# Substitutions at a nanobody interface with EsiB

The target is secretory immunoglobulin A-binding protein EsiB from the Burkholderia cepacia complex.

Target sequence: MDASYSEIIVRAEDALNSGNTRKTMALLRPLIEKGVPAALFLYSHFCISTSETDSEFDERRIGILHVLNDLGYAPGIYELGVCYETGDLVEVDKNIAAALYKKAAELGYPKGKLSHGLDLYHGSGGIKKSRALGLKFIRLAMDDNVEGAEVEWHRLKGTRT

Starting nanobody, numbered sequentially along the chain: QVQLVESGGGLVQAGGSLRLSCAASGFSLNNAFVAWFRRAPGKEREFVAAITAGDDITFYTDSVKGRFTISRDHAKNTVSLQMNSLRPEDTAVYYCATVSSPLRSLYWGQGTRVTVSA

Predicted structure:
């Protein structure tokens, strides 16, 4: 990612965290129009209540997540997986969710490693069960400091005793 | 009943232009997120262009920037993809897709074929 884009996205995130969605959009719009994946990703996370309905935001969010999957942007792929797993914005499809977590893990996304590891351990979502490979992925997520990975590691190692 | 129908595909020489259209029946595209995707022979589907709901912000994959333009026609309830400076690598079946909020589904058309000859 262009270093100037990175700086603009950080400023947009700061504005968003301050509740200033107008400034957020002013900073992001040029990068969105250029198709910068990180900018599209941020744009999928907030509603502009003065100019769009909740339904319009929902459609934009899930639409962008599908686009980010096609672009190979791992954070978007992971979040799309969560949507399919939980039925948020889409009809539940745990097979699609597991495939998306695997894709995110293969791209090196830390949260994807945990979710894929759990799918491997349990044989979830059409993933061929492998407890050993599942634990390996969960360990990799621990090494990346993914929230909850250490708890899952100890829980699943403990059940073997 | 929700249907998306793409049109405007065909055979064109490199450097030429085509205009694809996506029309909906059973619902309005006027405030919908709409995207174009394509599938070349033997390849995976790839994203081409999108237009957002509400404010009509547009964005494109790198390989088509400056050559393709996505636009919405509110009066006709259509979304179009103007394709200029076509290259043989643009040869593909082009699909429009939209999200239906009530159905929580990404809907796809059946596609329209674009062939760009050298």
């Amino acid at each position: 990612m262009d270093a100037s884009y990175s700086e603009i996205i950080v400023r947009a995130e700061d504005a968003l965290n301050s509740g200033n969605t107008r400034k957020t959009m002013a900073l992001l719009r040029p990068l969105i129009e250029k198709g910068v994946p990180a900018a599209l990703f941020l744009y999928s996370h907030f509603c502009i209540s003065t100019s769009e309905t909740d339904s319009e935001f929902d459609e934009r969010r899930i639409g962008i997540l599908h686009v980010l999957n096609d672009l190979g942007y791992a954070p978007g792929i992971y979040e799309l997986g969560v949507c399919y797993e939980t039925g948020d914005l889409v009809e539940v499809d745990k097979n699609i969710a597991a495939a998306l977590y695997k894709k995110a893990a293969e791209l090196g996304y830390p949260k994807g490693k945990l979710s894929h590891g759990l799918d491997l351990y349990h044989g979830s979502g059409g993933i061929k069960k492998s407890r050993a490979l599942g634990l390996k992925f969960i360990r990799l997520a621990m090494d990346d400091n993914v929230e909850g990975a250490e708890v899952e590691w100890h829980r699943l190692k403990g059940t073997r005793t | 009943q929700v249907q998306l129908v793409e049109s405007g595909g065909g055979l064109v020489q490199a450097g030429g232009s085509l205009r694809l259209s996506c029309a909906a029946s059973g619902f309005s595209l006027n405030n919908a997120f709409v995207a174009w995707f394509r599938r070349a022979p033997g390849k995976e589907r790839e994203f081409v262009a999108a237009i957002t709901a509400g404010d009509d912000i547009t964005f494109y994959t790198d390989s088509v920037k400056g050559r393709f333009t996505i636009s919405r026609d509110h009066a006709k309830n259509t979304v179009s993809l103007q394709m200029n400076s076509l290259r043989p690598e643009d040869t593909a079946v082009y699909y429009c897709a939209t999200v239906s909020s009530p159905l929580r589904s990404l809907y796809w058309g059946q596609g329209t074929r674009v062939t760009v000859s050298a």

All structures and binding effects described here are computed predictions, not experimental measurements.

## The CDR loops around target Glu56 and Glu59

The first mutant carries Val99Pro in the binder's CDR3, and predicted binding is up. Both side chains rest against target Glu59 and Ile62. Nearby, binder Ser100 gains a hydrogen bond to target Glu59, while Ser101 loses its bonds to target Ser55 and Glu59, and binder Phe59 leaves target Val67. Proline may help by restricting the loop's backbone. This mutant becomes the working design, the best so far and the basis for comparison.

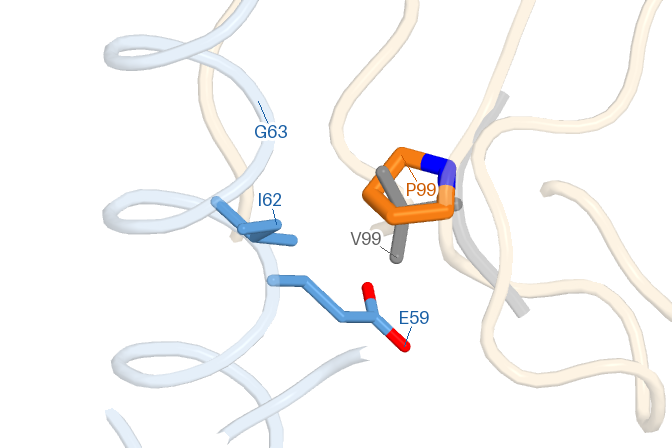
Val99Pro beside target Glu59, Ile62 and Gly63, with the old side chain gray, the new one orange and target residues blue. Only one of the repeated predictions is pictured each time, with dashes for its possible hydrogen bonds; the description keeps to bonds found in a majority of the models.

Modelled binding strength for Asn31Leu/Thr58Arg is far lower than for the working design. Before and after, binder position 31 only grazes target Glu56 and Glu59, and position 58 target Glu33. Binder Lys65 moves its hydrogen bond from the backbone of target Lys34 to that of Glu33. These small changes do not explain so large a loss.

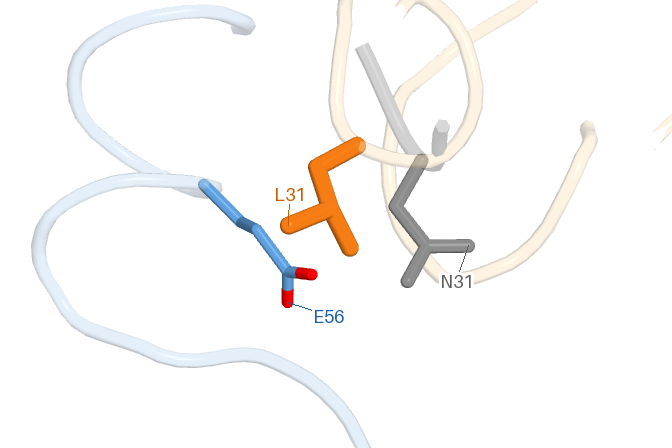
Asn31Leu beside target Glu56.

For Gly54Ile/Ser100Gly, binding is expected to deteriorate sharply. Binder Ile54 gains packing against target Glu52 and Glu56, but its neighbours Thr52 and Ala53 lose their contacts with target Arg60 and Glu56, respectively. Gly100 lacks the hydroxyl of Ser100, and the hydrogen bond to target Glu59 disappears. Crowding in CDR2, a looser CDR3 or both could be responsible.

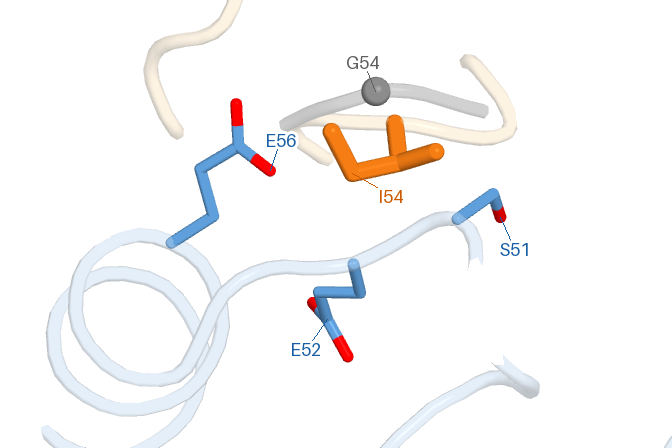
Gly54Ile beside target Ser51, Glu52 and Glu56.

With Thr52Val/Pro99Val, predicted binding is essentially flat, and the working design is retained. Binder Val52 still meets target Arg60, and Val99 meets target Glu59 and Ile62. Two hydrogen bonds go: binder Asp55 to target Tyr43, and binder Ser100 to target Glu59. Since Pro99 alone is favored over valine, Val52 may offset its removal, although it is not tested separately.

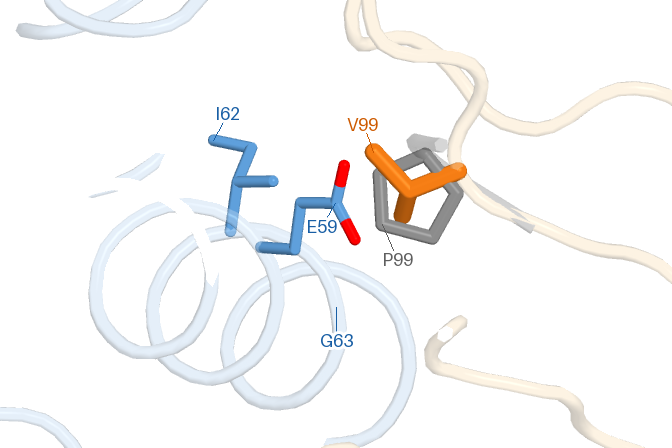
Pro99Val beside target Glu59, Ile62 and Gly63.

## CDR2 and CDR3 at the edges of the site

Computed binding for Ile57Leu/Thr58Asp is much weaker than for the working design. Binder Leu57 keeps the contact with target Arg29 and adds Ile32 and Tyr43, while binder Phe33 loses target Glu59. Asp58, like threonine, only brushes target Glu33, but brings a negative charge near it. Repulsion is plausible, though either substitution could carry the cost.

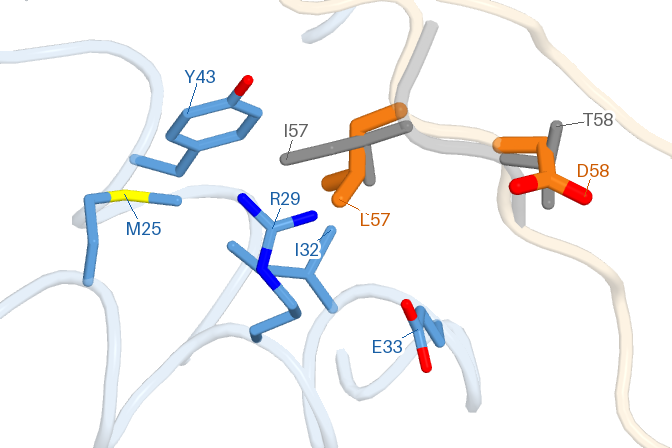
Ile57Leu/Thr58Asp among target Met25, Arg29, Ile32, Glu33 and Tyr43.

For Pro99Val/Leu103Glu, binding is predicted to deteriorate. Binder position 99 keeps its packing partners, but Ser100 again loses its hydrogen bond to target Glu59. Binder Leu103 has no lasting contact, whereas Glu103 sits close to the like-charged target Glu91. Both the missing proline and charge repulsion may contribute.

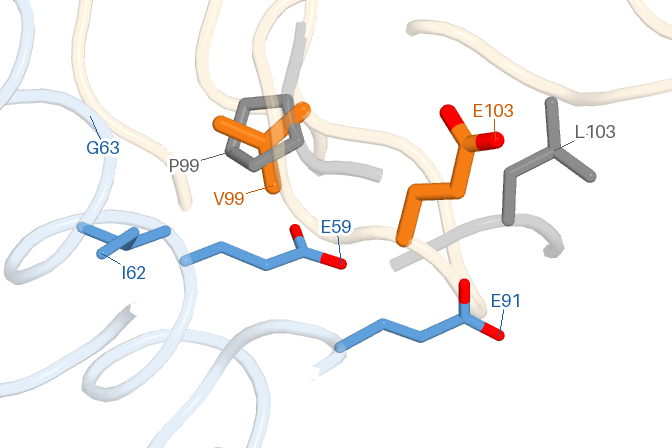
Pro99Val/Leu103Glu with target Glu59, Ile62, Gly63 and Glu91.

With Arg104Tyr, predicted binding is down. The binder's arginine only skims target Leu89 and Val90. Tyrosine hydrogen-bonds to target Ser55 and lies against Asp58, Glu59 and Leu89, while binder Ser100 loses its bond to Glu59. The added contacts may not repay the loss of that bond and of a positive charge beside an acidic surface.

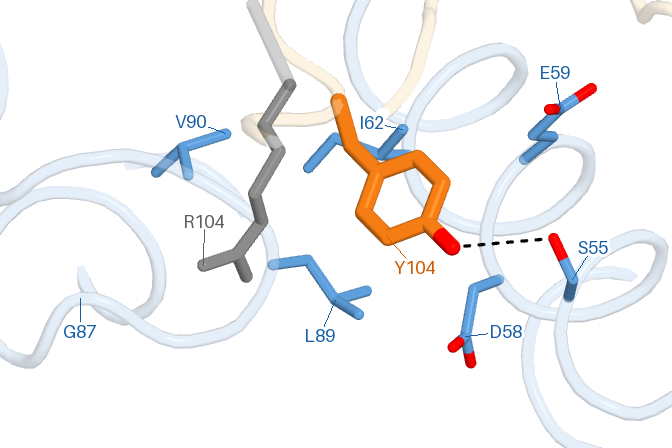
Arg104Tyr among target residues including Ser55, Asp58, Glu59, Leu89 and Val90.

## CDR1 and CDR2 around target Glu56 and Arg60

Modelled binding strength for Thr52Ile is about level with the working design, and the substitution is not carried forward. The larger side chain keeps target Arg60 and reaches Tyr43. However, binder Asp55 loses its hydrogen bond to that tyrosine, and binder Phe33 and Ala53 lose target Glu59 and Glu56, respectively. Gains and losses appear to cancel, and the threonine hydroxyl seems dispensable.

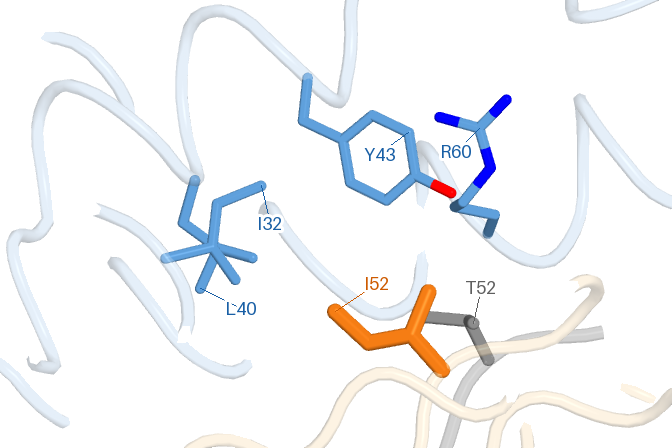
Thr52Ile beside target Ile32, Leu40, Tyr43 and Arg60.

For Asn31Pro, binding is expected to weaken. Either residue makes only glancing contact with target Glu56 and Glu59, so the contacts offer no explanation. Proline removes a backbone NH and limits backbone angles, which may suit this part of the binder's CDR1 poorly.

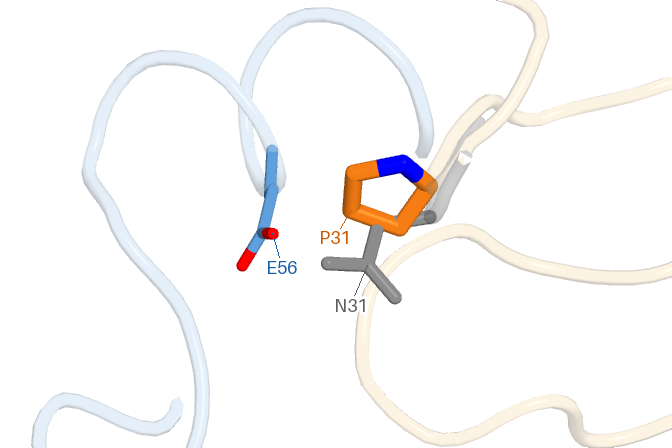
Asn31Pro beside target Glu56.

With Ala53Pro, predicted binding is up. The binder's alanine touches target Glu56, and the proline ring extends that contact to Arg60. Binder Phe33 also gains target Val67, although Asp55 loses its hydrogen bond to target Tyr43. The ring probably adds packing surface while steadying CDR2. Pro53 joins Pro99 in the working design.

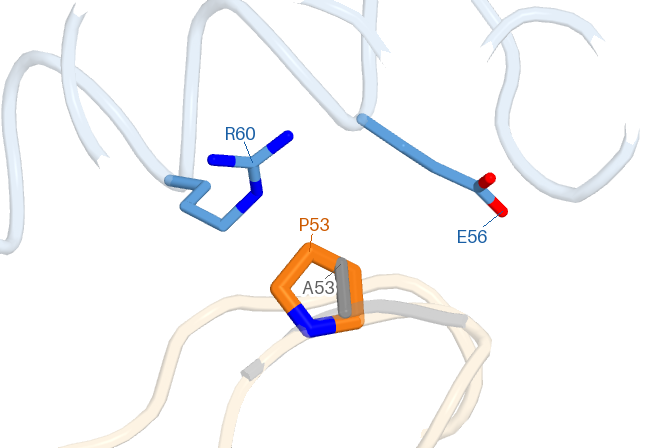
Ala53Pro beside target Glu56 and Arg60.

## The target helices bearing His66 and Ile32

Computed binding for Leu106Ser is weaker than for the working design. Binder Leu106 lies against target His66, whereas the short, polar serine makes no stable contact. Binder Leu103 moves onto the histidine, but apparently cannot fully replace the lost nonpolar packing.

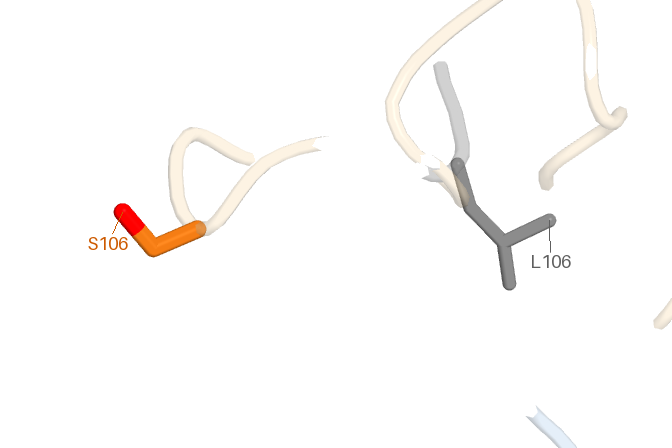
Leu106Ser, with the old binder laid onto the new pose and no target residue near enough to draw.

For Thr58Val/Phe59Leu, binding is predicted to deteriorate greatly. Binder position 58 remains at the fringe of target Glu33. Leu59 keeps target Ile32 and Leu40 but loses the aromatic ring's contact with Glu33, and binder Phe33 loses target Glu59. Leucine may cover this patch less well. Yet Thr58 has now been replaced in three strongly disfavored pairs, so its loss may also matter.

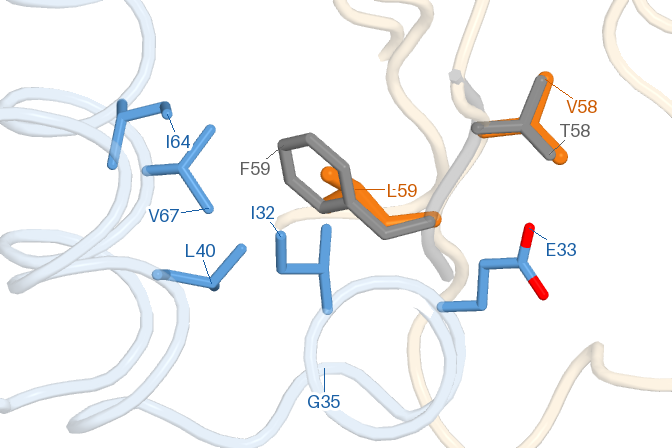
Thr58Val/Phe59Leu among target residues including Ile32, Glu33 and Leu40.

## The loops near target Met25 and Glu91

With Asp55Met/Pro102Arg, predicted binding is up. Binder Asp55 scarcely reaches target Ile48 and Ser51, whereas Met55 settles against target Met25. Position 102 has no persistent contact in either form. Binder Asn31 gains hydrogen bonds to target Glu56 and the Ser51 backbone, and binder Thr52 gains target Tyr43, while Phe33 and Pro53 lose target Glu59 and Glu56, respectively. The nonpolar methionine contact may help, as may a more positive binder facing an acidic site. Their effects cannot be separated, and both substitutions enter the working design.

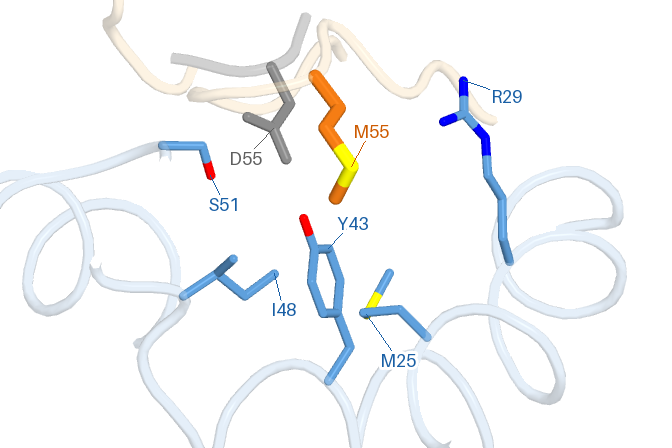
Asp55Met among target Met25, Arg29, Tyr43, Ile48 and Ser51.

Modelled binding strength for Leu103Arg is lower than for the working design. Leucine only grazes target Glu91, and arginine brushes Leu89, Val90 and Glu91 without forming a salt bridge. Binder Ser101 loses its hydrogen bonds to target Glu59, and binder Asn31 its bond to the target Ser51 backbone. The substitution seems to disturb existing bonds without finding a firm partner.

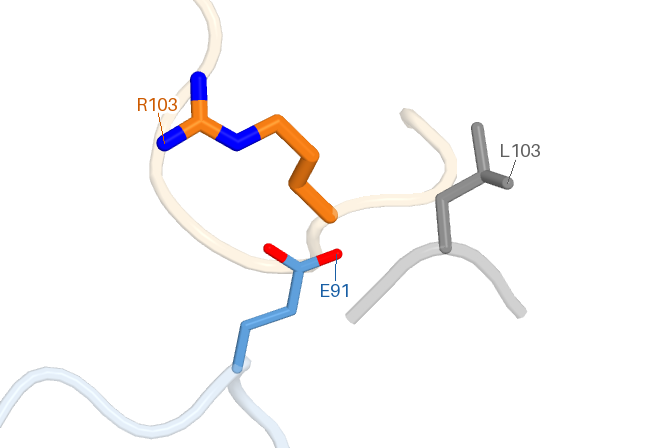
Leu103Arg beside target Glu91.

For Leu103Arg/Leu106Ser, binding is expected to deteriorate, as it does with each substitution alone. Neither new side chain holds a target contact, so the packing of position 106 against target His66 is lost. The binder shifts position: Met55 gains target Ile48 and Ser51, but Asn31 loses its bonds to target Ser51 and Glu56. Neither substitution is kept.

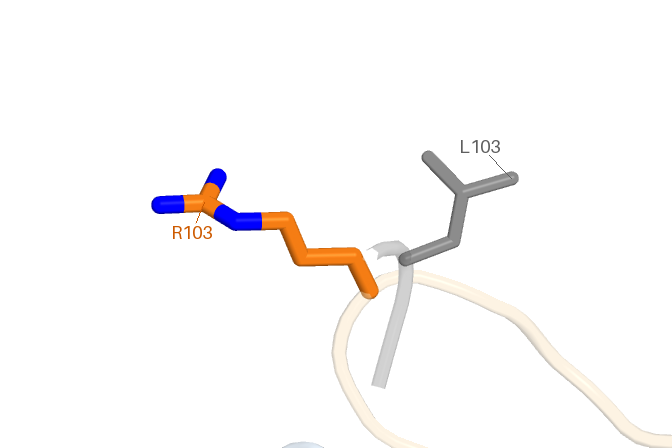
Leu103Arg, with no target residue near enough to draw.

## The interface as a whole

The best design overall carries Ala53Pro/Asp55Met/Val99Pro/Pro102Arg, and its predicted binding is far better than that of the starting nanobody.

Final sequence: QVQLVESGGGLVQAGGSLRLSCAASGFSLNNAFVAWFRRAPGKEREFVAAITPGMDITFYTDSVKGRFTISRDHAKNTVSLQMNSLRPEDTAVYYCATPSSRLRSLYWGQGTRVTVSA

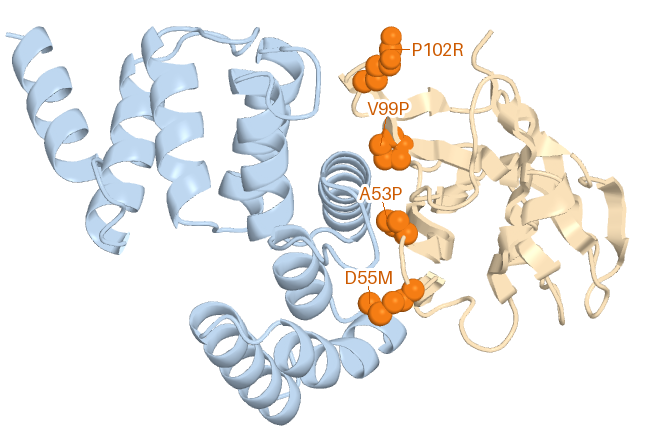
The final complex, with the target pale blue, the binder pale orange and side chains that differ from the start as orange spheres.

The confidently modelled interface has an aromatic core. Binder Phe33 covers target Arg60, Gly63, Ile64 and Val67, binder Phe47 covers target Val67 and Leu71, and binder Phe59 covers target Ile32, Glu33 and Leu40. Target Asp70 meets framework Phe37 and forms a salt bridge with framework Arg45. Of these binder positions only 59 is varied, so the roles of the others rest on the structure alone.

Around this core, the predictions favor proline at binder positions 53 and 99, a nonpolar leucine at 106 against target His66, and Met55 against target Met25, together with Arg102. Small polar side chains supply hydrogen bonds, from binder Asn31 to target Ser51 and Glu56, and from binder Ser101 to target Ser55 and Glu59. Binder position 52 tolerates a polar or nonpolar branched side chain.

The predictions disfavor proline at binder position 31, arginine at 103, tyrosine at 104 and serine at 106. With less certainty, because the evidence comes from paired substitutions, they favor keeping Gly54, Ile57, Thr58, Phe59 and Ser100, and avoiding acidic side chains beside target Glu33 and Glu91. Extra packing tends not to pay when it costs contacts that the loops already make.